# Single edits to a minibinder against a DUF192 domain-containing protein

The target was a DUF192 domain-containing protein from Gammaproteobacteria.

Target sequence: MKPYRNAIALSLWLSGLTVGFALTPDLVQIAVGSTPFQVERAQTPQQRQHGLMFRQTLPPDQGMLFVQPTGPATFWMKNTYIPLDLLYFDSDGRLLQIEAGAPPCTTPDCPIYASDTATVRYILEINAGEAARHGIKPGDRLRLE

Starting binder, 77 residues: MKKEKIEKLIEDYEKKPLGFNYDTGALEVALMTSDGEPVPMELKNKEQLFILWKAMKNPEKYKEKVIEFLKEKLKEQ

The predicted pose of the binder on its target:
């Protein structure tokens, strides 16, 4: 039997371009009121489930925008090392609710944050305190640029 | 071994309402045992999702409906 896969597989694993591409998320610019953010989008069930789990840091102008069919939403801080502000928006992009300062959680009993309404279309996760620092409040509009 | 985890959930929920994490787009829920173990389950429809969401907001009112849901899932094992 000849070792027919090792040369090709070794070549692919040694490519720094492949590793670099896999580690660089696609960021899109959004705004909440007048405040811009650069966000990763979580649109598939797998992306939403993973979220920001295991991230060690999040730049202050970055976040993650979760997109779901309009309905109720929950958020779970399990395996999340970064304290977060959670912003819930309706389908018109109106900010409905802010869960400010959700703490990191790596214990078995992590709290779960449920939306107050069943009308959530978007959830934005940003660093804890950024909503307050920018004066972001319910009624502000999400703009998808 | 999911059967045993669901039996644990029913036992735990009889004592104290537990939190859920759910995904509206995927119709999935994960409930936490008292030991902190997530138990993922698929939902059949949005009606089950809304019952679980309402139970997050008003646990005592919806306790029996949540237990009924868990017993239904147990039978599916």

The site consisted mostly of target loops, one including P72 to K78 and another P108 to A118, together with a helical patch bearing P45, R48 and Q49. The starting binder met it mainly through its first strand, the following loop and its second helix.

All structures and effects on binding described here were computed, and none was measured in a laboratory. Each design made one edit to the baseline, meaning the best design up to that point.

## T24I

Binder T24, in the loop after the first strand, hydrogen-bonded to the backbone of target P72. Per the model, T24I probably lowered affinity, and the edit was dropped. The variant could not be placed on the target with confidence. Isoleucine lacks threonine's hydroxyl, so loss of the hydrogen bond was a plausible cause.

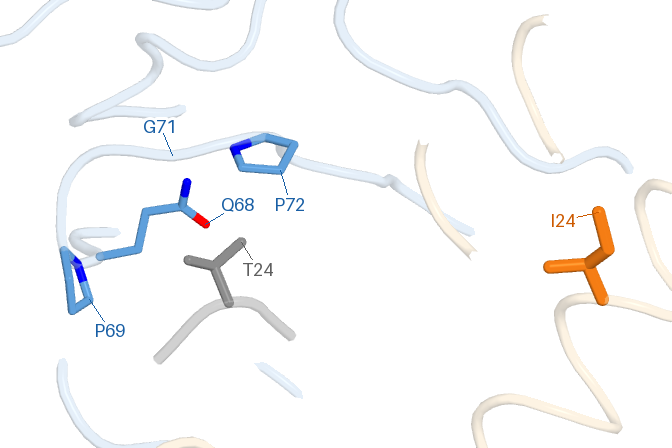
T24I laid onto the baseline pose, with the old side chain in gray, the new one in orange and target Q68, P69, G71 and P72 in blue. Each close-up shows one of several predicted models, with close polar atoms joined by dashes; the text goes by what most predictions agree on, which may be fewer bonds.

## P40F

Binder P40, in the third strand, had no consistent contact with the target. For the P40F variant, predicted affinity improved, and it became the baseline. F40 rested against target Q49, suggesting that the larger ring reached a surface that proline could not.

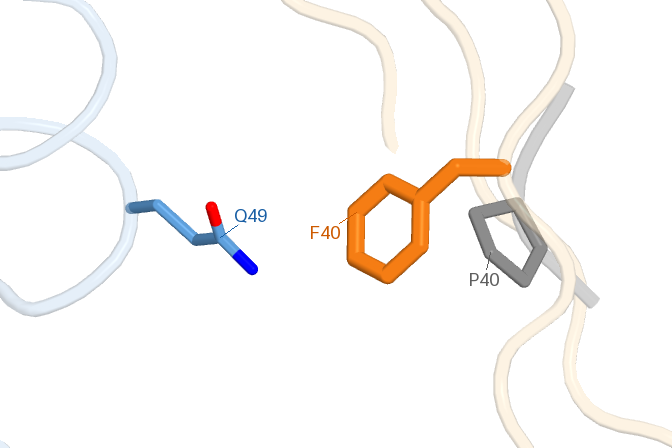
P40F beside target Q49.

## N21W

The next edit was N21W, in the first strand, where the binder's asparagine hydrogen-bonded to target T74 and lay against W76. It made little difference to predicted binding and was not kept. Tryptophan touched target Q49, T74, F75 and W76 but gave up the hydrogen bond, so the wider packing may only have offset that loss.

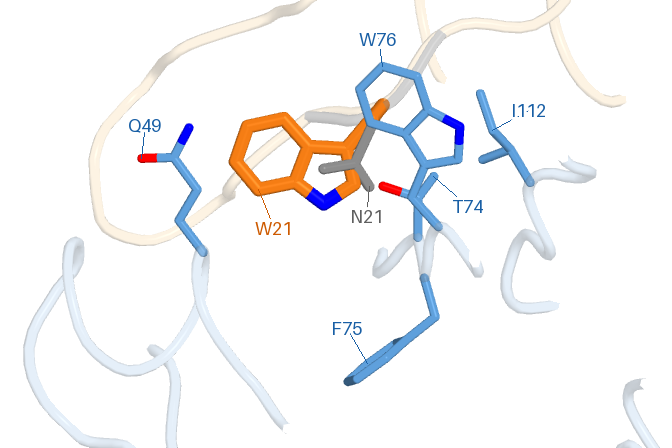
N21W among target Q49, T74, F75, W76 and I112.

## G25V

Binder G25, a loop residue, only grazed target R48 and P69. When the binder took on G25V, the result was a large predicted loss of binding, and glycine was retained. No reliable binding mode emerged. The loop may have had no room for a side chain here, or needed a backbone conformation that valine adopts poorly.

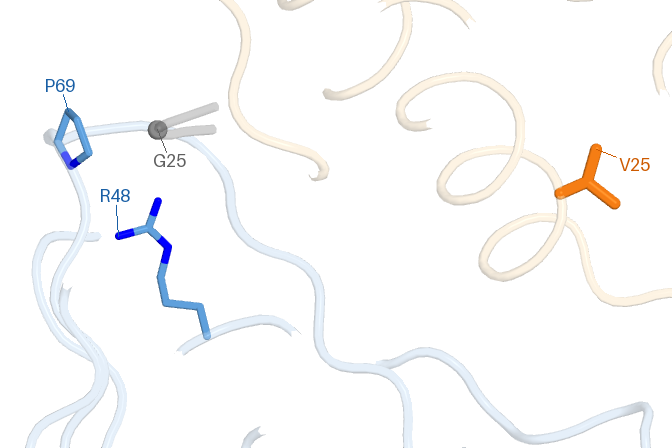
G25V superposed on the baseline pose, near target R48 and P69.

## F20M

Binder F20, in the first strand, made glancing contact with target T74 and I112. The F20M form was predicted to grip the target about as tightly, leaving the baseline unchanged. Methionine brushed the same residues, while binder M56 gained a contact with target T74. Either hydrophobic side chain apparently served at this lightly engaged position.

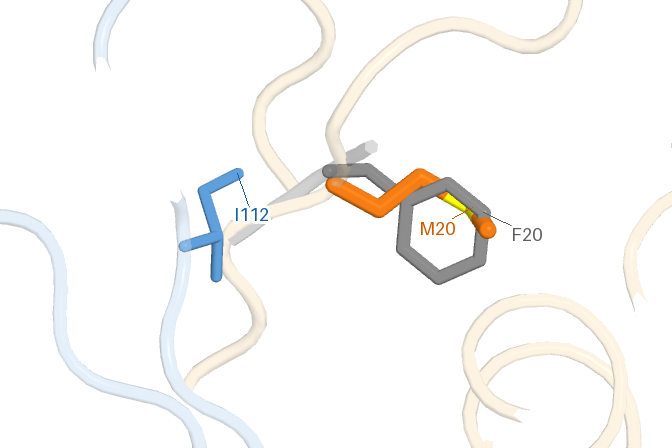
F20M next to target I112.

## D23Y

Binder D23, in the first strand, formed a salt bridge with target R48. According to the model, D23Y lowered affinity sharply, and it was discarded. The position of the variant on the target was uncertain. Tyrosine removed the negative charge that complemented the arginine and added a bulky ring, either of which could have contributed.

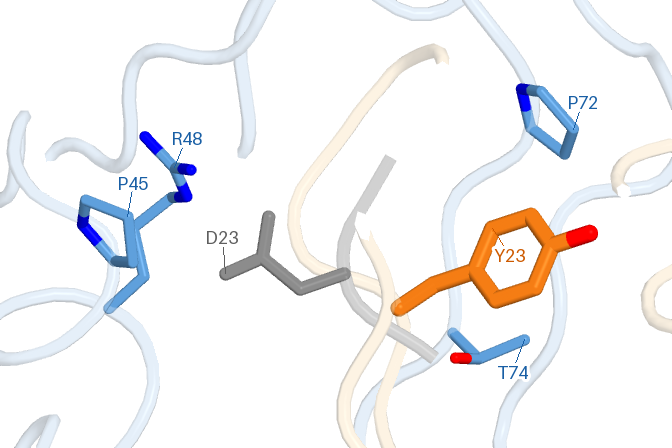
D23Y with target P45, R48, P72 and T74.

## A26V

Binder A26, in the loop after the first strand, sat against target P45. For the A26V variant, computed affinity declined steeply, so alanine stayed. The model found no dependable arrangement of the complex. A methyl group may have been all that fitted against the proline ring, leaving no space for a branched side chain.

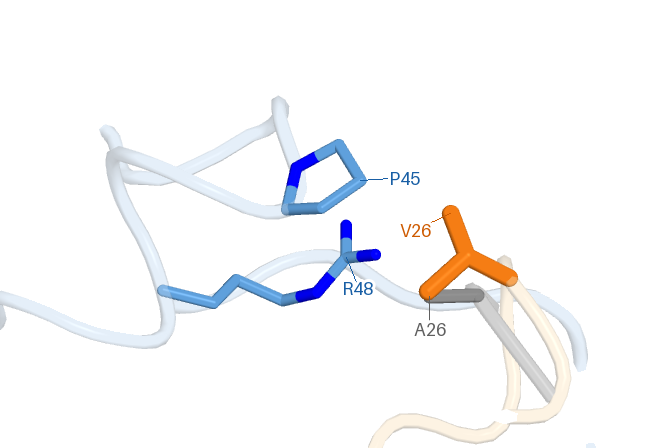
A26V overlaid on the baseline pose, with target P45 and R48.

## L49G

L49G concerned the binder's second helix, where leucine packed against target P72. The edit hurt predicted binding and was not carried forward. Glycine made no lasting target contact, and binder Y22 lost its packing against target A73 and T74, although binder K57 gained a hydrogen bond to the backbone of target S115. The leucine probably helped organize the hydrophobic group around target P72, and glycine may also have loosened the helix.

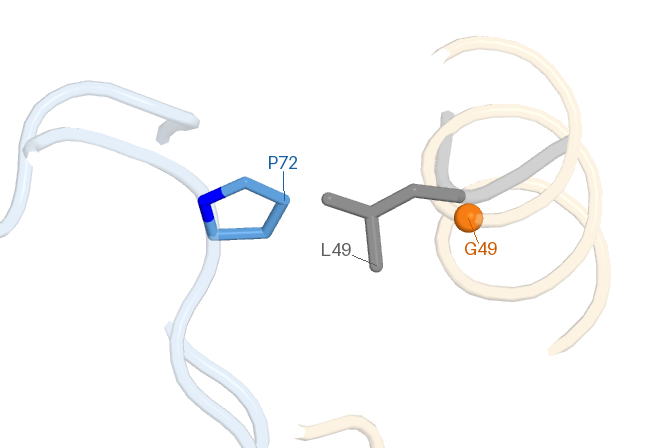
L49G beside target P72.

## K57R

Binder K57, in the second helix, made a salt bridge with target D116. Giving the binder K57R produced essentially no change in modelled binding, and lysine was kept. Arginine preserved the salt bridge, packed against D116 and hydrogen-bonded to its backbone. The extra contacts brought no evident benefit, perhaps because both side chains supplied the same charge.

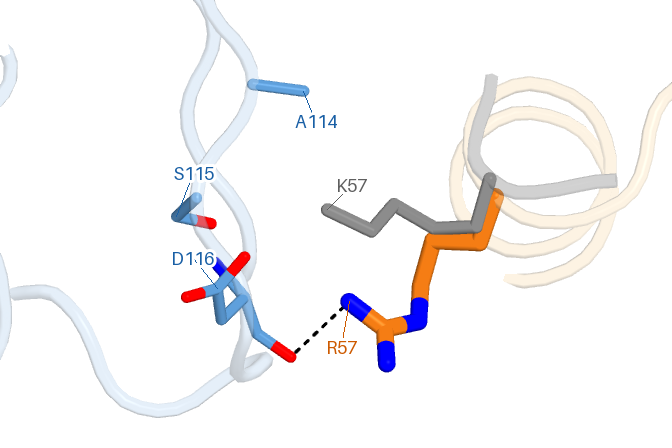
K57R with target A114, S115 and D116.

## D23F

D23F replaced the binder aspartate that paired with target R48. This form was predicted to hold the target far less tightly and was set aside. It had no trustworthy placement at the site. Because phenylalanine fared like tyrosine, the tyrosine hydroxyl was unlikely to have been the problem, whereas lost charge and added bulk were common to both.

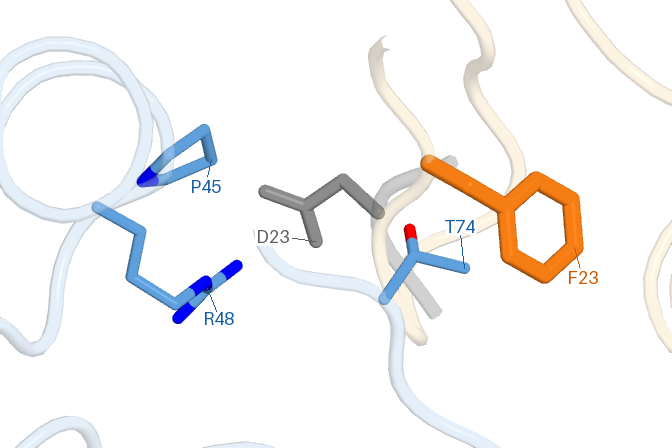
D23F laid onto the baseline pose, near target P45, R48 and T74.

## W53R

Binder W53, in the second helix, lay against target P72, T117 and A118 and hydrogen-bonded to the backbone of S115. Per the model, W53R greatly reduced affinity, and tryptophan remained. The variant could not be docked reliably. Arginine can donate hydrogen bonds, but its flexible, charged chain was probably a poor substitute for a broad ring spanning two target loops.

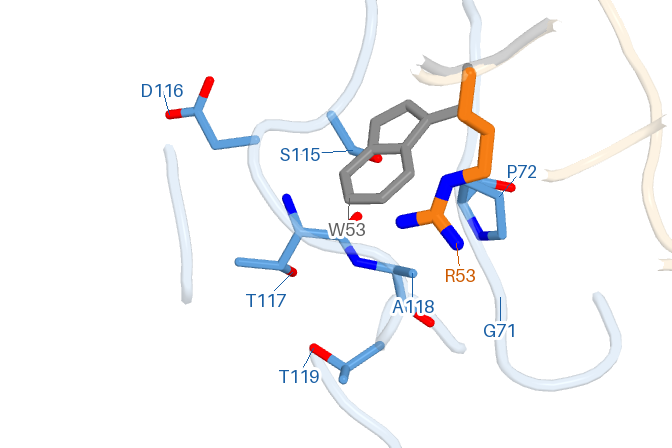
W53R superposed on the baseline pose, with target G71, P72 and S115 to T119.

## A26D

A26D altered the binder's loop alanine, which touched target P45. For this variant, predicted affinity fell markedly, and the baseline stood. No well-defined complex was obtained. Since a hydrophobic valine and a charged aspartate both fared badly, size was the simplest shared explanation, though placing a charge against proline may have added a penalty.

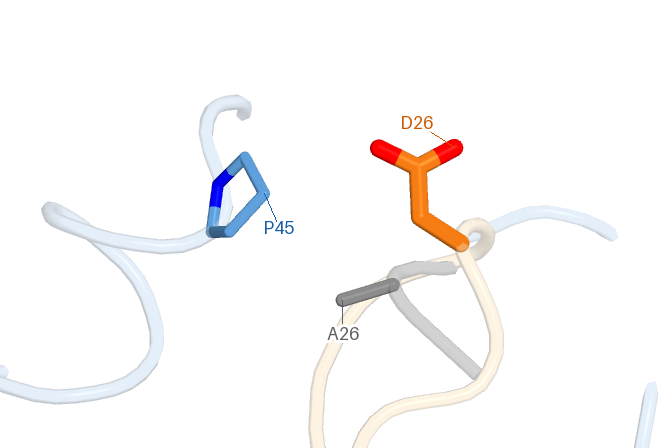
A26D overlaid on the baseline pose, beside target P45.

## Y22Q

Next came Y22Q, in the first strand, where the binder's tyrosine packed against target P72, A73 and T74 and its backbone hydrogen-bonded to T74. The edit severely hurt predicted binding and was not adopted. The model could not settle confidently on a bound position. Glutamine could in principle keep the backbone bond, so the likelier loss was nonpolar packing against the target loop.

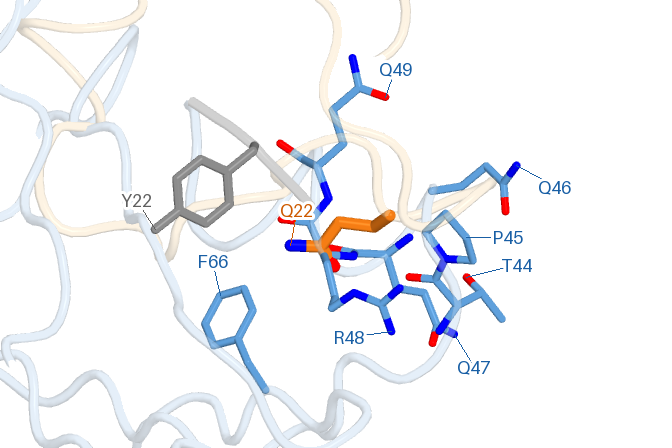
Y22Q with target T44 to Q49 and F66.

## D23H

D23H put histidine in place of the binder's salt-bridge partner for target R48. When the binder took on this edit, the result was a large loss of computed binding, and aspartate was retained. The bound arrangement was again uncertain. Histidine, like tyrosine and phenylalanine, is a ring without negative charge, so these designs could not separate the importance of charge from that of size.

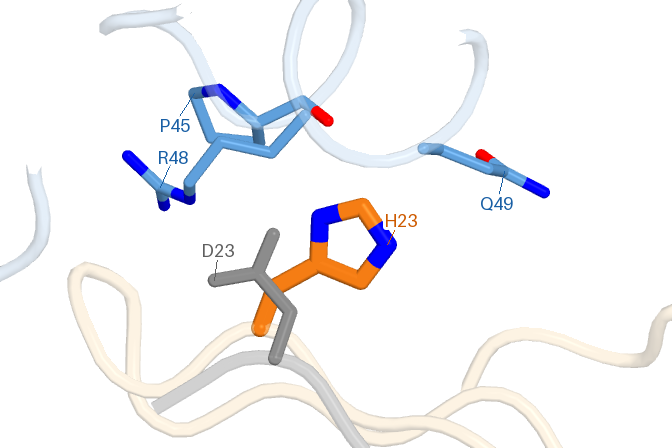
D23H with target P45, R48 and Q49.

## M56A

Binder M56, in the second helix, rested on target I112 and A114. The M56A form was predicted to grip the target much more tightly and became the baseline, which now carried P40F and M56A. Alanine still touched I112, and contacts appeared elsewhere: binder K16 formed a salt bridge with target D109, binder F20 packed against target I112, and binder N21 hydrogen-bonded to the backbone of target F75. Removing the long side chain may have let the neighbouring surfaces settle closer together.

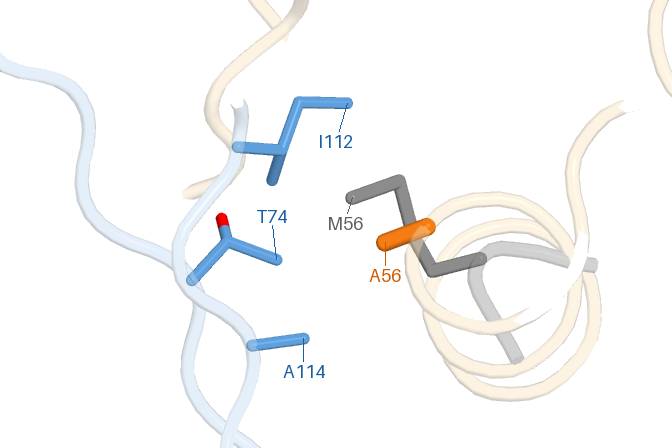
M56A with target T74, I112 and A114.

## Y22I

In the new baseline, binder Y22 packed against target P72, A73 and T74, hydrogen-bonded to the backbone of A73, and bonded to T74 through its own backbone. Per the model, Y22I boosted affinity substantially, and it was kept. Isoleucine retained the packing on P72 and T74 and the backbone bond but lost the A73 contacts, while binder W53 gained a further hydrogen bond to target S115.

Taken with Y22Q, this suggested that the position needed hydrophobic packing but not an aromatic ring, although the two edits were made on different baselines. Isoleucine's preference for strands may have helped, but the contacts alone did not explain the size of the gain.

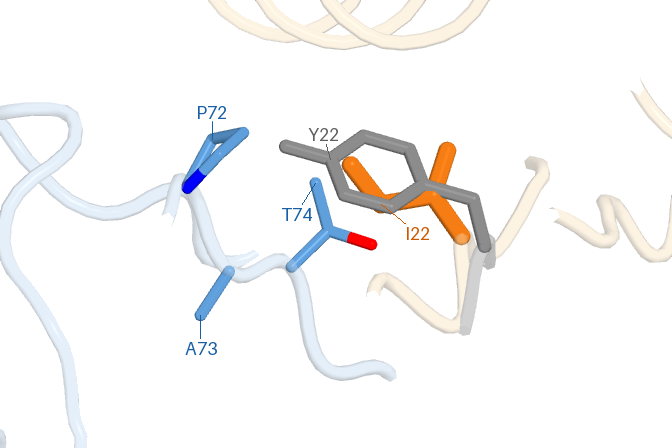
Y22I against target P72, A73 and T74.

## P40F, M56A and Y22I together

The best design overall combined P40F, M56A and Y22I. It was predicted to bind far better than the starting binder, and its interface was modelled with confidence.

Final sequence: MKKEKIEKLIEDYEKKPLGFNIDTGALEVALMTSDGEPVFMELKNKEQLFILWKAAKNPEKYKEKVIEFLKEKLKEQ

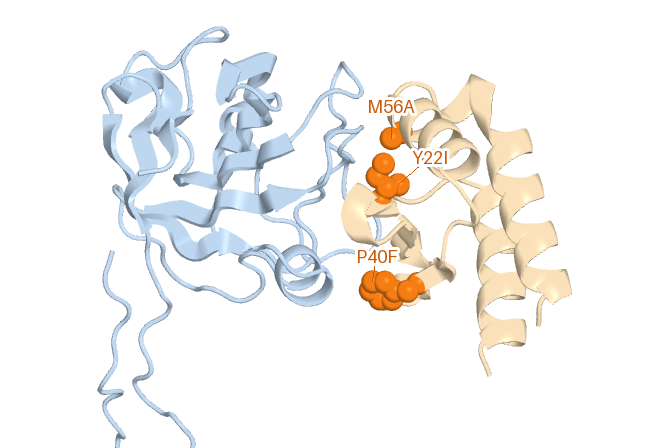
The whole final complex, with the target in pale blue, the binder in pale orange and the side chains that differ from the start as orange spheres.

## What the predictions favored

The interface centred on the binder's first strand and the loop after it. The predictions favored a hydrophobic residue at binder position 22 against target P72 and T74, with isoleucine the best of those tried, aspartate at 23 opposite target R48, and threonine at 24 to bond with the backbone of target P72. Binder positions 25 and 26 did best as glycine and alanine, despite their modest contacts.

In the binder's second helix, the model favored L49 and W53 against target P72, with the tryptophan also reaching target S115, T117 and A118, and a small residue at 56 beside target I112. Phenylalanine at binder position 40 extended the interface to target Q49. There was some latitude at binder positions 20, 21 and 57, where methionine, tryptophan and arginine, respectively, changed little, even when they added contacts.

The predictions argued against replacing the binder's D23 with an uncharged ring, removing the hydroxyl at 24, enlarging 25 or 26, and exchanging the hydrophobic side chains at 22, 49 and 53 for glutamine, glycine and arginine, respectively.